# Reading a minibinder interface on 8-oxo-dGTP diphosphatase

A phenylalanine on a strand offers a broad nonpolar face to an incoming binder, in a site it shares with leucines, arginines and acidic residues. It belongs to our target, 8-oxo-dGTP diphosphatase from Bacillales, which we approach with a 65-residue minibinder. All structures here are modeled, and all binding effects are estimates untested by experiment.

Target sequence: MFEQSKHLVAVSALVKNRDGHVLMVRTHLRSDTWELPGGFVDAGEPLDQAVCREFLEETGVVIRPLGISGVYYNERLHVLSVVFHAEYVSGEITVQPEEIVEAKFVDLVDSNLDEYIKRPHIQTRTLDAIRTERSVPYETWDL

Starting binder: MKFVKLSKRELRMVKVVANQLPDSDPNKAKFQMYLRMIENSPEPDSLEEDDFNDLMKLLKEQEVM

Backbone model:
Amino acid sequence: MFEQSKHLVAVSALVKNRDGHVLMVRTHLRSDTWELPGGFVDAGEPLDQAVCREFLEETGVVIRPLGISGVYYNERLHVLSVVFHAEYVSGEITVQPEEIVEAKFVDLVDSNLDEYIKRPHIQTRTLDAIRTERSVPYETWDL
Amino acid sequence: MKFVKLSKRELRMVKVVANQLPDSDPNKAKFQMYLRMIENSPEPDSLEEDDFNDLMKLLKEQEVM
Repeated sequence: MFEQSKHLVAVSALVKNRDGHVLMVRTHLRSDTWELPGGFVDAGEPLDQAVCREFLEETGVVIRPLGISGVYYNERLHVLSVVFHAEYVSGEITVQPEEIVEAKFVDLVDSNLDEYIKRPHIQTRTLDAIRTERSVPYETWDL
Repeated sequence: MKFVKLSKRELRMVKVVANQLPDSDPNKAKFQMYLRMIENSPEPDSLEEDDFNDLMKLLKEQEVM
């Protein structure tokens, strides 16, 4: 019988507050770098719902996904990472302490990325999100 | 007690690397061993502290997502 390999999907989002500052986290697992909040998509979960859930769980922040800024594939682990542009809706930062060391809004721009983001693939997808003005559409439907 | 509980994120990551790493990666067997140790632990989702620290060091080296 043919066995089909699995691809896993992860999501994150670029979210700016009123001052144009980007919500960033440091996780316990990757405490050497800042990154966009996010995580794995659960089975049967639409990607936009997954990124909203992860933001709320990790940071207490409510967001509204707008569209996709980029798609990135980890060939070794078969993980597809999807980055959203999203709006800040509400909530004060309240971290989930078991997973998140620190969260804050950062005036994150091209010239200071190296100060915050220490891992090349995280830097690439974050920079792409900052530079991309127009999101690619994302659509989901049920019946 | 010397057991440390893995967070939901940590446990998810161990499961991912144990399953998804190519068979040619020498770390695959190590992650599979740690997953079995967690599953057989007397404390839920936990490892002895030295094993926990070793696992987290290996896991930090994987850029999963």

Every mutation is in the binder, and each round is compared with the baseline, the best design so far.

## Round 1

We begin with Arg9→Glu + Leu59→Met. In the first helix, Arg9 reaches target Gly38, Glu58 and Glu99; in the third, Leu59 rests against target Leu29. Which bin does the prediction choose: stronger binder, weaker binder or no change?

Much weaker, so the baseline stays. Glu9 loses the salt bridge to target Glu58 and sits near Glu99, while Met59 only grazes target Leu29. Repulsion between acids is a plausible cause, though the mutations are not separated.

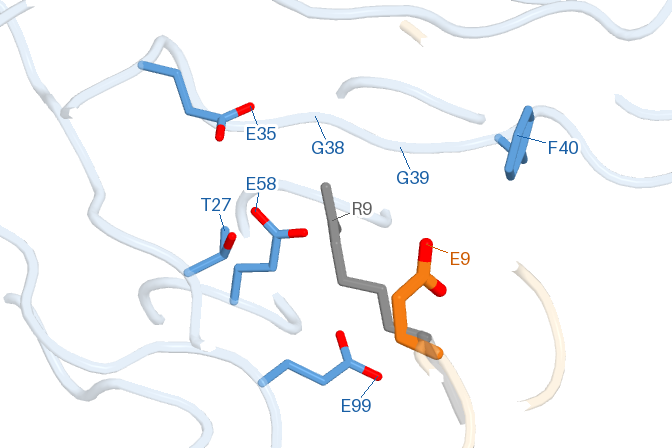
Arg9→Glu near target Glu58 and Glu99, with the old side chain gray, the new one orange and target residues blue. Here and below, any dashes link polar atoms that lie close in one sampled model; the text counts only contacts that most of the models share.

## Round 2

Take Lys8→Arg + Arg12→Ala. Lys8 brushes target Glu99, while Arg12 meets target Phe40, Val41 and Asp42. Is this a predicted improvement on the baseline?

No, a step backward. Arg8 pairs with target Glu57 but approaches the like-charged Arg53, and Ala12 retains only target Phe40. Either mutation could be responsible, and both are dropped.

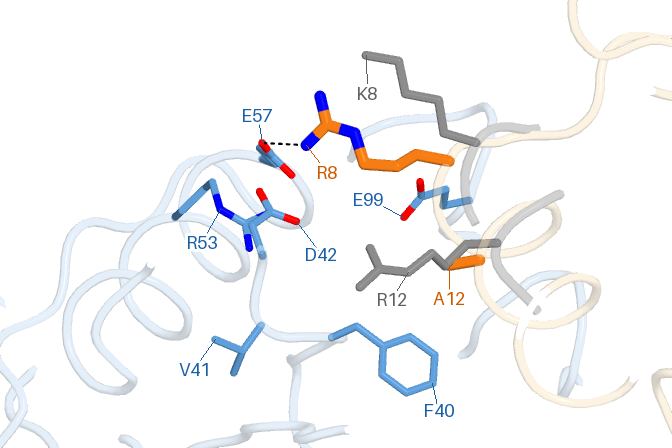
Lys8→Arg + Arg12→Ala with target Phe40, Asp42, Arg53 and Glu57.

## Round 3

Consider Ser7→Asn + Lys60→Arg. The loop residue Ser7 touches target Glu98; Lys60 touches target Leu29 and uses its backbone to hydrogen-bond with target Arg119. Could these give a tighter hold?

Yes, a tighter predicted hold, and the pair enters the baseline. Asn7 adds a hydrogen bond to the backbone of target Glu98 and contact with Glu99, while Arg60 keeps lysine's partners. The longer reach of the amide may help, but we cannot divide the credit.

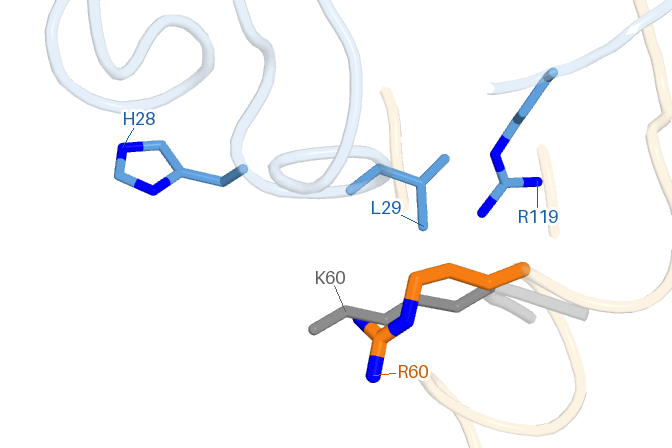
Lys60→Arg beside target His28, Leu29 and Arg119.

## Round 4

Met13→Glu changes a first-helix residue lying against target Leu29 and Phe40. What does it do to the strength of the complex?

It strengthens the modeled complex and is carried forward. Glu13 gives up target Phe40, keeps Leu29 and forms a salt bridge with Arg30. The backbones of binder residues 59 and 60 now also bond to that arginine. An acid probably suits this spot because its carbon stem can touch the leucine while its tip meets a positive charge.

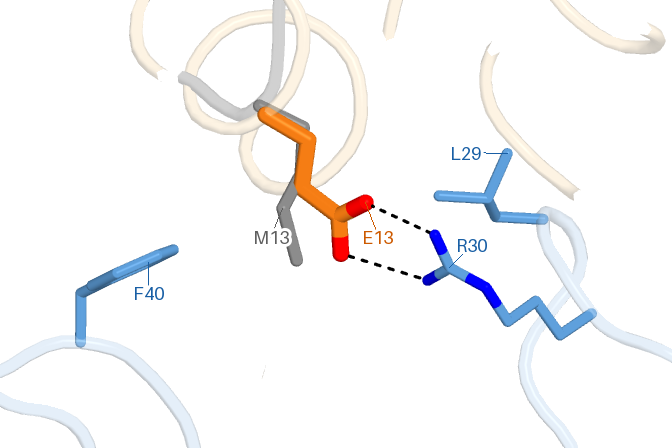
Met13→Glu among target Leu29, Arg30 and Phe40.

## Round 5

Arg9→Val replaces a residue now engaging target Thr27, Gly38, Glu58 and Glu99. Is it predicted to strengthen or weaken binding?

To weaken it, so arginine stays. Val9 merely touches target Glu99, and the backbone bonds from binder residues 59 and 60 to target Arg30 disappear. A nonpolar side chain seems poorly matched to this acidic neighborhood.

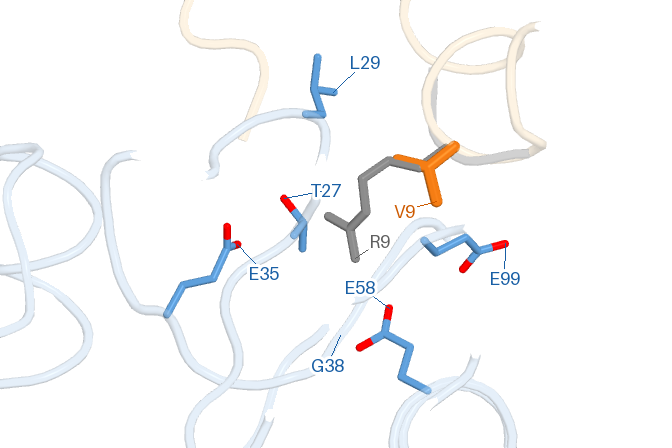
Arg9→Val near target Thr27, Glu58 and Glu99.

## Round 6

Glu63→Asp shortens a tail residue that bonds with target Asn74, Arg119 and His121. Is predicted binding enhanced?

No, it is essentially unaltered, and Glu63 remains. Asp63 keeps the backbone bond to target Asn74 and the salt bridge to Arg119, though it only touches His121. Either acid apparently reaches far enough.

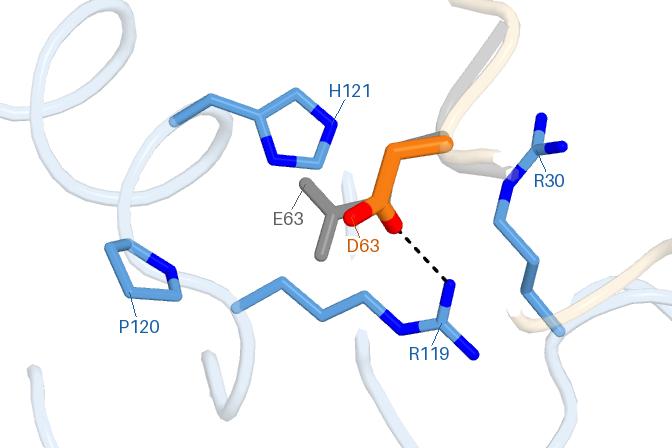
Glu63→Asp beside target Arg119 and His121.

## Round 7

Now try Gln20→Asn. Late in the first helix, Gln20 touches target Leu8 and Leu77 and hydrogen-bonds to the latter's backbone. Does the prediction fall under stronger, weaker or unchanged?

Unchanged, and the baseline stands. Asn20 loses target Leu8 but preserves the bond to Leu77, suggesting that the amide matters more than its length.

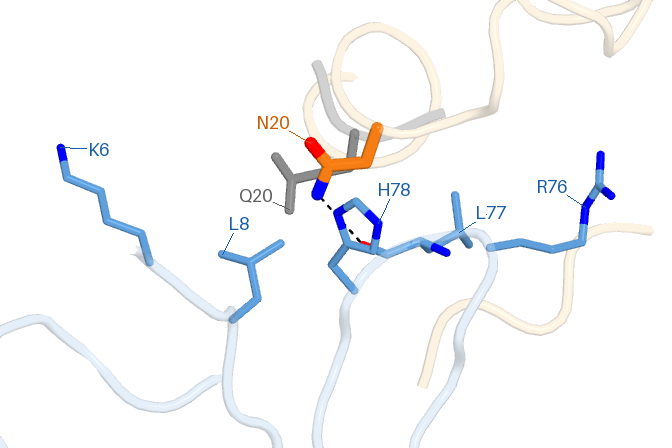
Gln20→Asn near target Leu8 and Leu77.

## Round 8

Lys8→Asn removes a charge that now lies near both target Glu57 and Arg53. Would you expect an improvement?

The prediction is roughly equal, so Lys8 stays. Asn8 makes only a glancing contact with target Glu99. Losing an attraction and a repulsion together may leave little net effect.

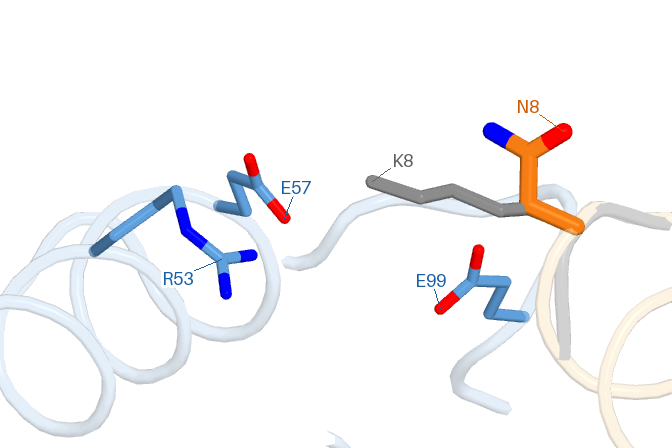
Lys8→Asn with target Arg53, Glu57 and Glu99.

## Round 9

Leu21→Tyr puts a ring in a loop position resting against target Arg76 and Leu77. Could it tighten the hold?

No, the modeled hold stays similar, and leucine is retained. Tyr21 touches the same partners, so its extra bulk seems to find nothing new.

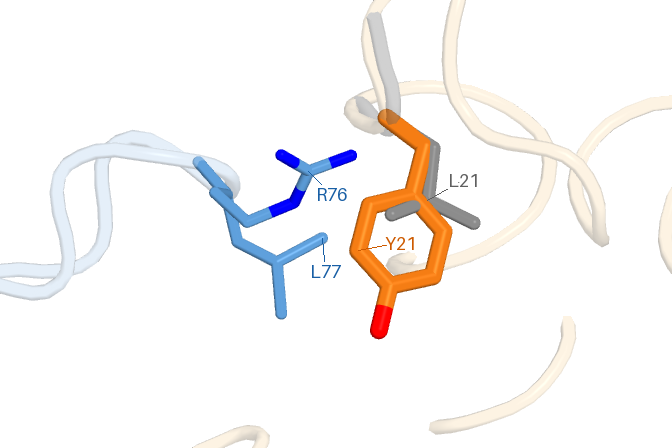
Leu21→Tyr against target Arg76 and Leu77.

## Round 10

Val17→Ile adds a carbon to a helix residue touching target Leu77. What happens to the strength of the complex?

Nothing notable is predicted, and Val17 stays. Ile17 meets the same leucine; either branched side chain appears adequate.

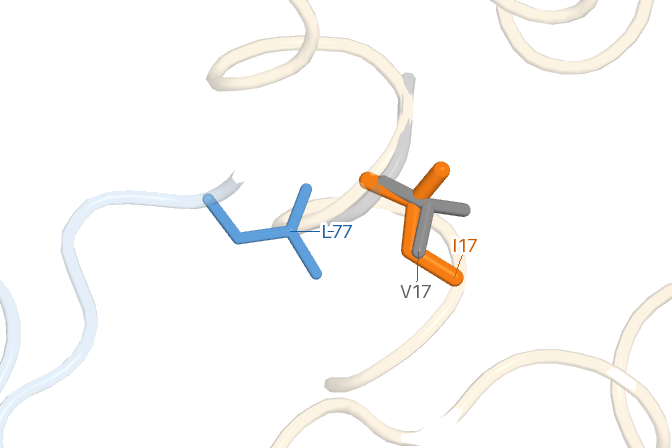
Val17→Ile beside target Leu77.

## Round 11

Arg60→His alters a residue whose side chain bonds to the backbone of target Leu29, and whose own backbone bonds to target Arg30 and Arg119. Should binding strengthen or weaken?

Neither: predicted binding is about the same, so arginine remains. His60 touches target Arg30 and hydrogen-bonds to Asp32 and Arg119, perhaps trading one polar arrangement for a comparable one.

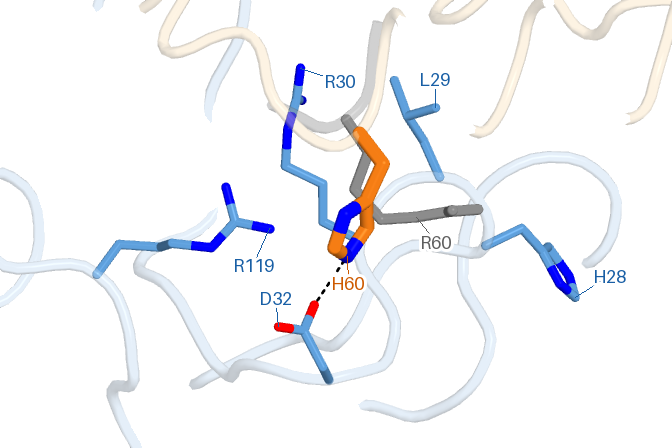
Arg60→His among target Leu29, Arg30, Asp32 and Arg119.

## Round 12

Next comes Val4→Leu + Met65→Leu. Val4, on a strand, has no lasting target contact; the terminal Met65 meets target Ala10, Gly39, Phe40 and Arg125. Is binding enhanced?

No, the estimate hardly moves, and neither mutation is kept. Leu4 also lacks a lasting partner, and Leu65 retains only target Phe40. The contacts do not explain why these losses cost so little.

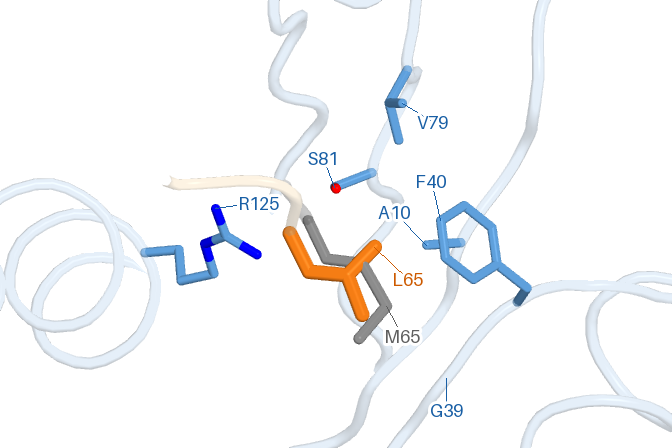
Met65→Leu near target Ala10, Gly39, Phe40 and Arg125.

## Round 13

Arg9→Ser shrinks the residue that reaches target Thr27, Gly38, Glu58 and Glu99. Where would you place it: stronger, weaker or no change?

No predicted change, and Arg9 stays. Ser9 bonds to target Glu99 through both backbone and hydroxyl. The salt bridge to target Glu58 is therefore dispensable in the model. Comparing serine with valine suggests that a hydrogen-bond donor is what counts here.

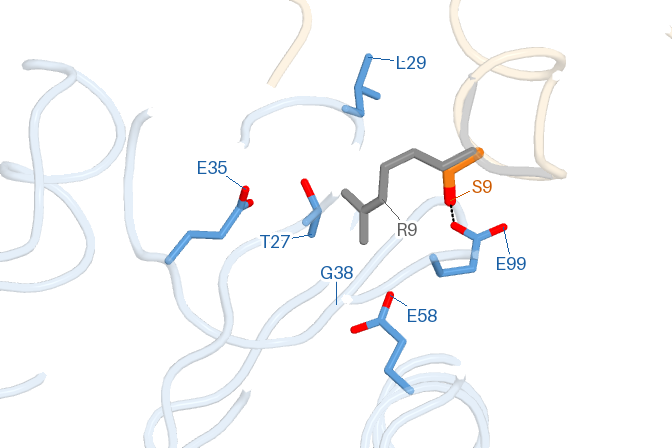
Arg9→Ser near target Glu58 and Glu99.

## Round 14

Consider Glu13→Asn + Gln20→His. Glu13 touches target Leu29 and pairs with Arg30, while Gln20 touches target Leu8 and bonds to Leu77. Does this improve on the baseline?

No, it is a predicted step backward, and we discard it. Both new residues keep their leucine neighbors, but the salt bridge and hydrogen bond vanish. The first loss fits the lesson of round 4, although either could matter.

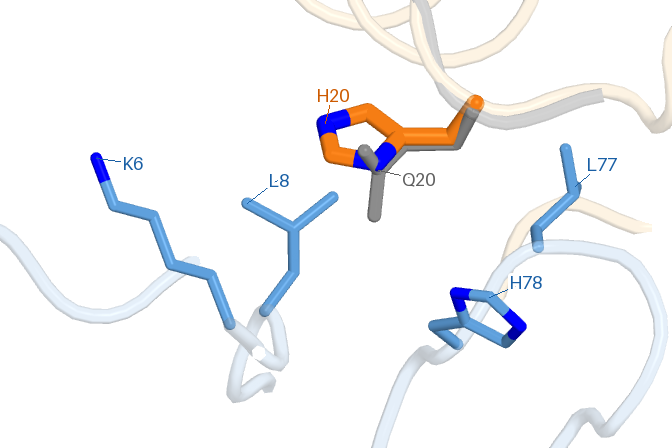
Gln20→His beside target Leu8 and Leu77.

## Round 15

Arg12→Phe + Gln20→Pro changes both ends of the first helix's binding face. Arg12 meets target Phe40 and Asp42; Gln20 meets target Leu8 and Leu77. Might the hold tighten?

No, the computed hold loosens, and the baseline stands. Phe12 touches target Leu8 and Phe40, while Pro20 touches target Leu77 and His78 without hydrogen-bonding. Binder Val16 and Val17 lose contacts too, so proline may disturb the helix, though its effect is not isolated.

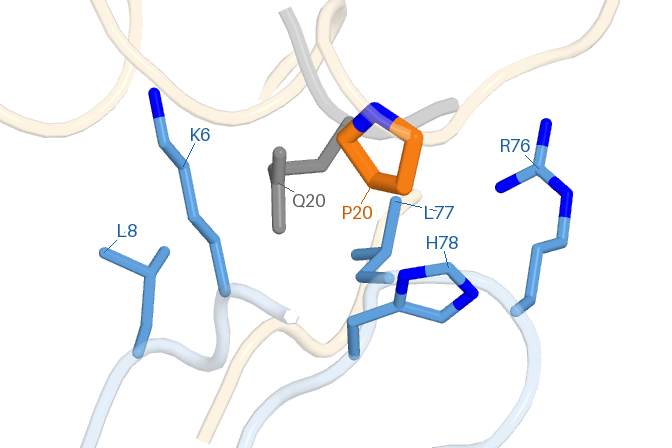
Gln20→Pro near target Leu8, Leu77 and His78.

## Round 16

Take Arg12→Asn + Asp25→Lys. Arg12 touches target Phe40 and pairs with Asp42; the loop residue Asp25 pairs with target Arg76. What does this do to the complex?

It greatly weakens predicted binding and is set aside. Asn12 and Lys25 still touch target Phe40 and Arg76 respectively, but neither forms a salt bridge. Putting lysine beside an arginine is a likely cost, though it is not tested alone.

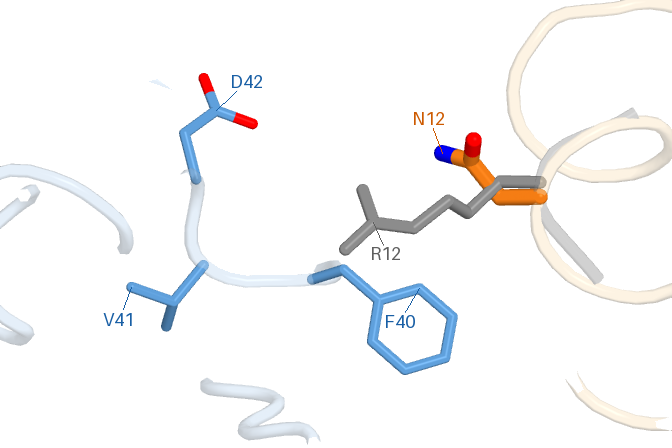
Arg12→Asn near target Phe40, Val41 and Asp42.

## Round 17

Arg9→Phe + Glu13→Leu replaces the residues paired with target Glu58 and Arg30, respectively. Is binding predicted to strengthen or weaken?

To weaken, so both originals remain. Phe9 touches target Leu29, Phe40 and Glu99, and Leu13 touches target Phe40. Nonpolar contact apparently fails to repay the lost polar bonds, in keeping with rounds 4 and 5.

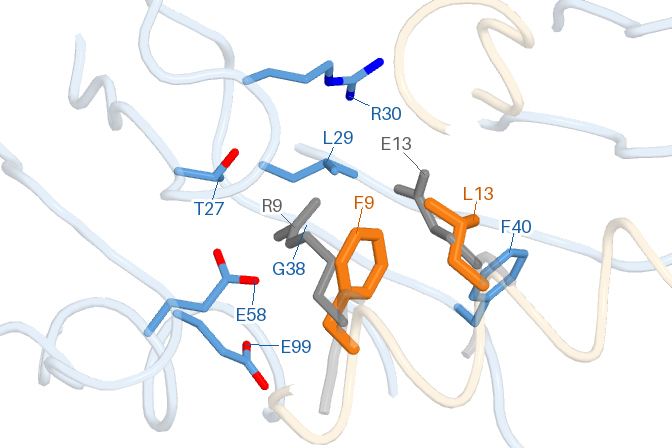
Arg9→Phe + Glu13→Leu among target Leu29, Arg30, Phe40 and Glu58.

## Round 18

Arg12→Glu reverses the charge of the residue touching target Phe40 and paired with Asp42. Is modeled binding enhanced?

No, it is essentially unaltered, and Arg12 stays. Glu12 keeps target Phe40 but loses the salt bridge, while binder Lys8 gains one with target Glu54, possibly compensating. Losing the Asp42 pairing thus seems insufficient to explain rounds 2, 15 and 16.

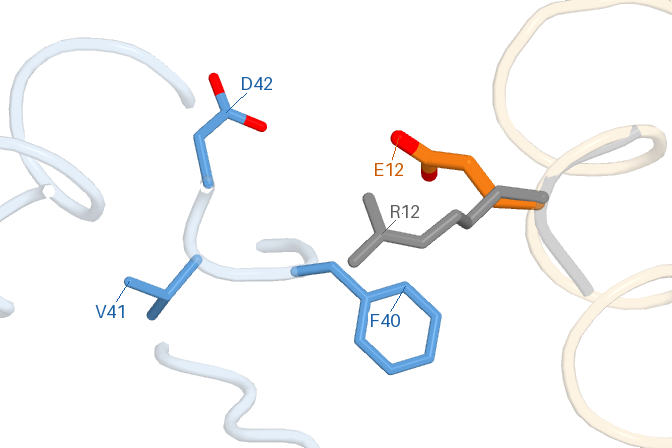
Arg12→Glu near target Phe40 and Asp42.

## Round 19

Now take Arg12→Glu + Arg60→Gln. Arg12 meets target Phe40 and Asp42, and Arg60 bonds with target Leu29, Arg30 and Arg119. Stronger binder, weaker binder or no change?

No change is predicted, and the baseline stands. Glu12 again touches target Phe40. Gln60 rests against target Leu29 and keeps the backbone bonds to Arg30 and Arg119, which may explain the tolerance: those bonds need no particular side chain.

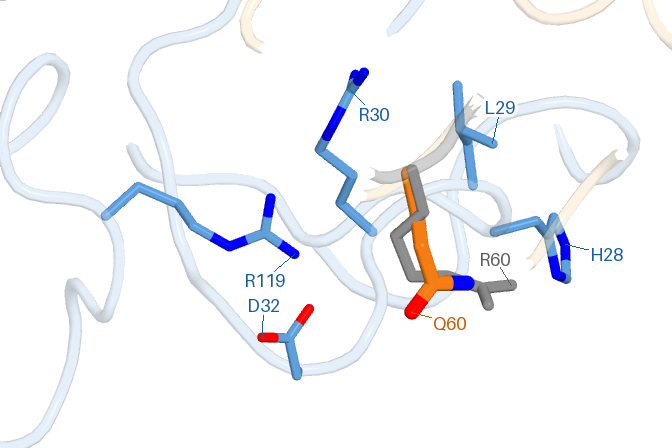
Arg60→Gln near target Leu29, Arg30 and Arg119.

## What this target wants

The best design is that of round 4, carrying Ser7→Asn + Met13→Glu + Lys60→Arg. Its interface is modeled with confidence, and its predicted binding is far better than the starting binder's.

Final binder: MKFVKLNKRELREVKVVANQLPDSDPNKAKFQMYLRMIENSPEPDSLEEDDFNDLMKLLREQEVM

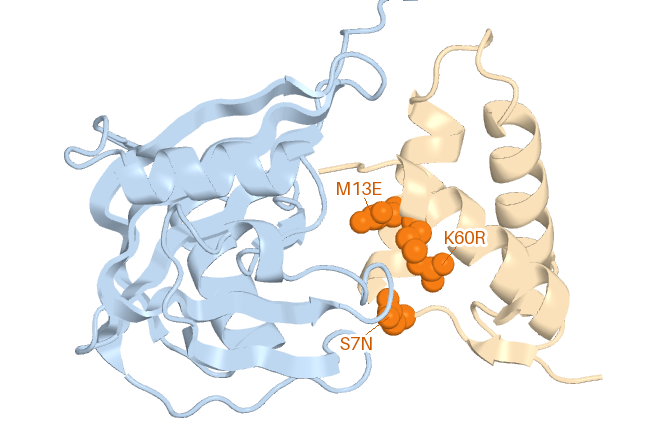
The final complex, with the target pale blue, the binder pale orange and side chains that differ from the start as orange spheres.

The predictions most clearly favor an acid at binder position 13, facing target Arg30. They also favor Asn7 and Arg60 as a pair, although position 60 accepts histidine or glutamine. Position 9 suits a hydrogen-bond donor, arginine or serine, among the target's glutamates. Position 20 accepts either amide for bonding to the backbone of target Leu77, and position 63 takes either acid opposite target Arg119.

Binder Val16, Val17, Leu21, Val64 and Met65 supply nonpolar contact around target Phe40 and Leu77, with no predicted gain from enlarging 17 or 21. Position 12 tolerates a long side chain of either charge against target Phe40.

The predictions argue against valine at 9. More tentatively, since these changes come in pairs, they discourage glutamate or phenylalanine at 9, losing the acid at 13, histidine or proline at 20, and lysine at 25, where aspartate complements target Arg76.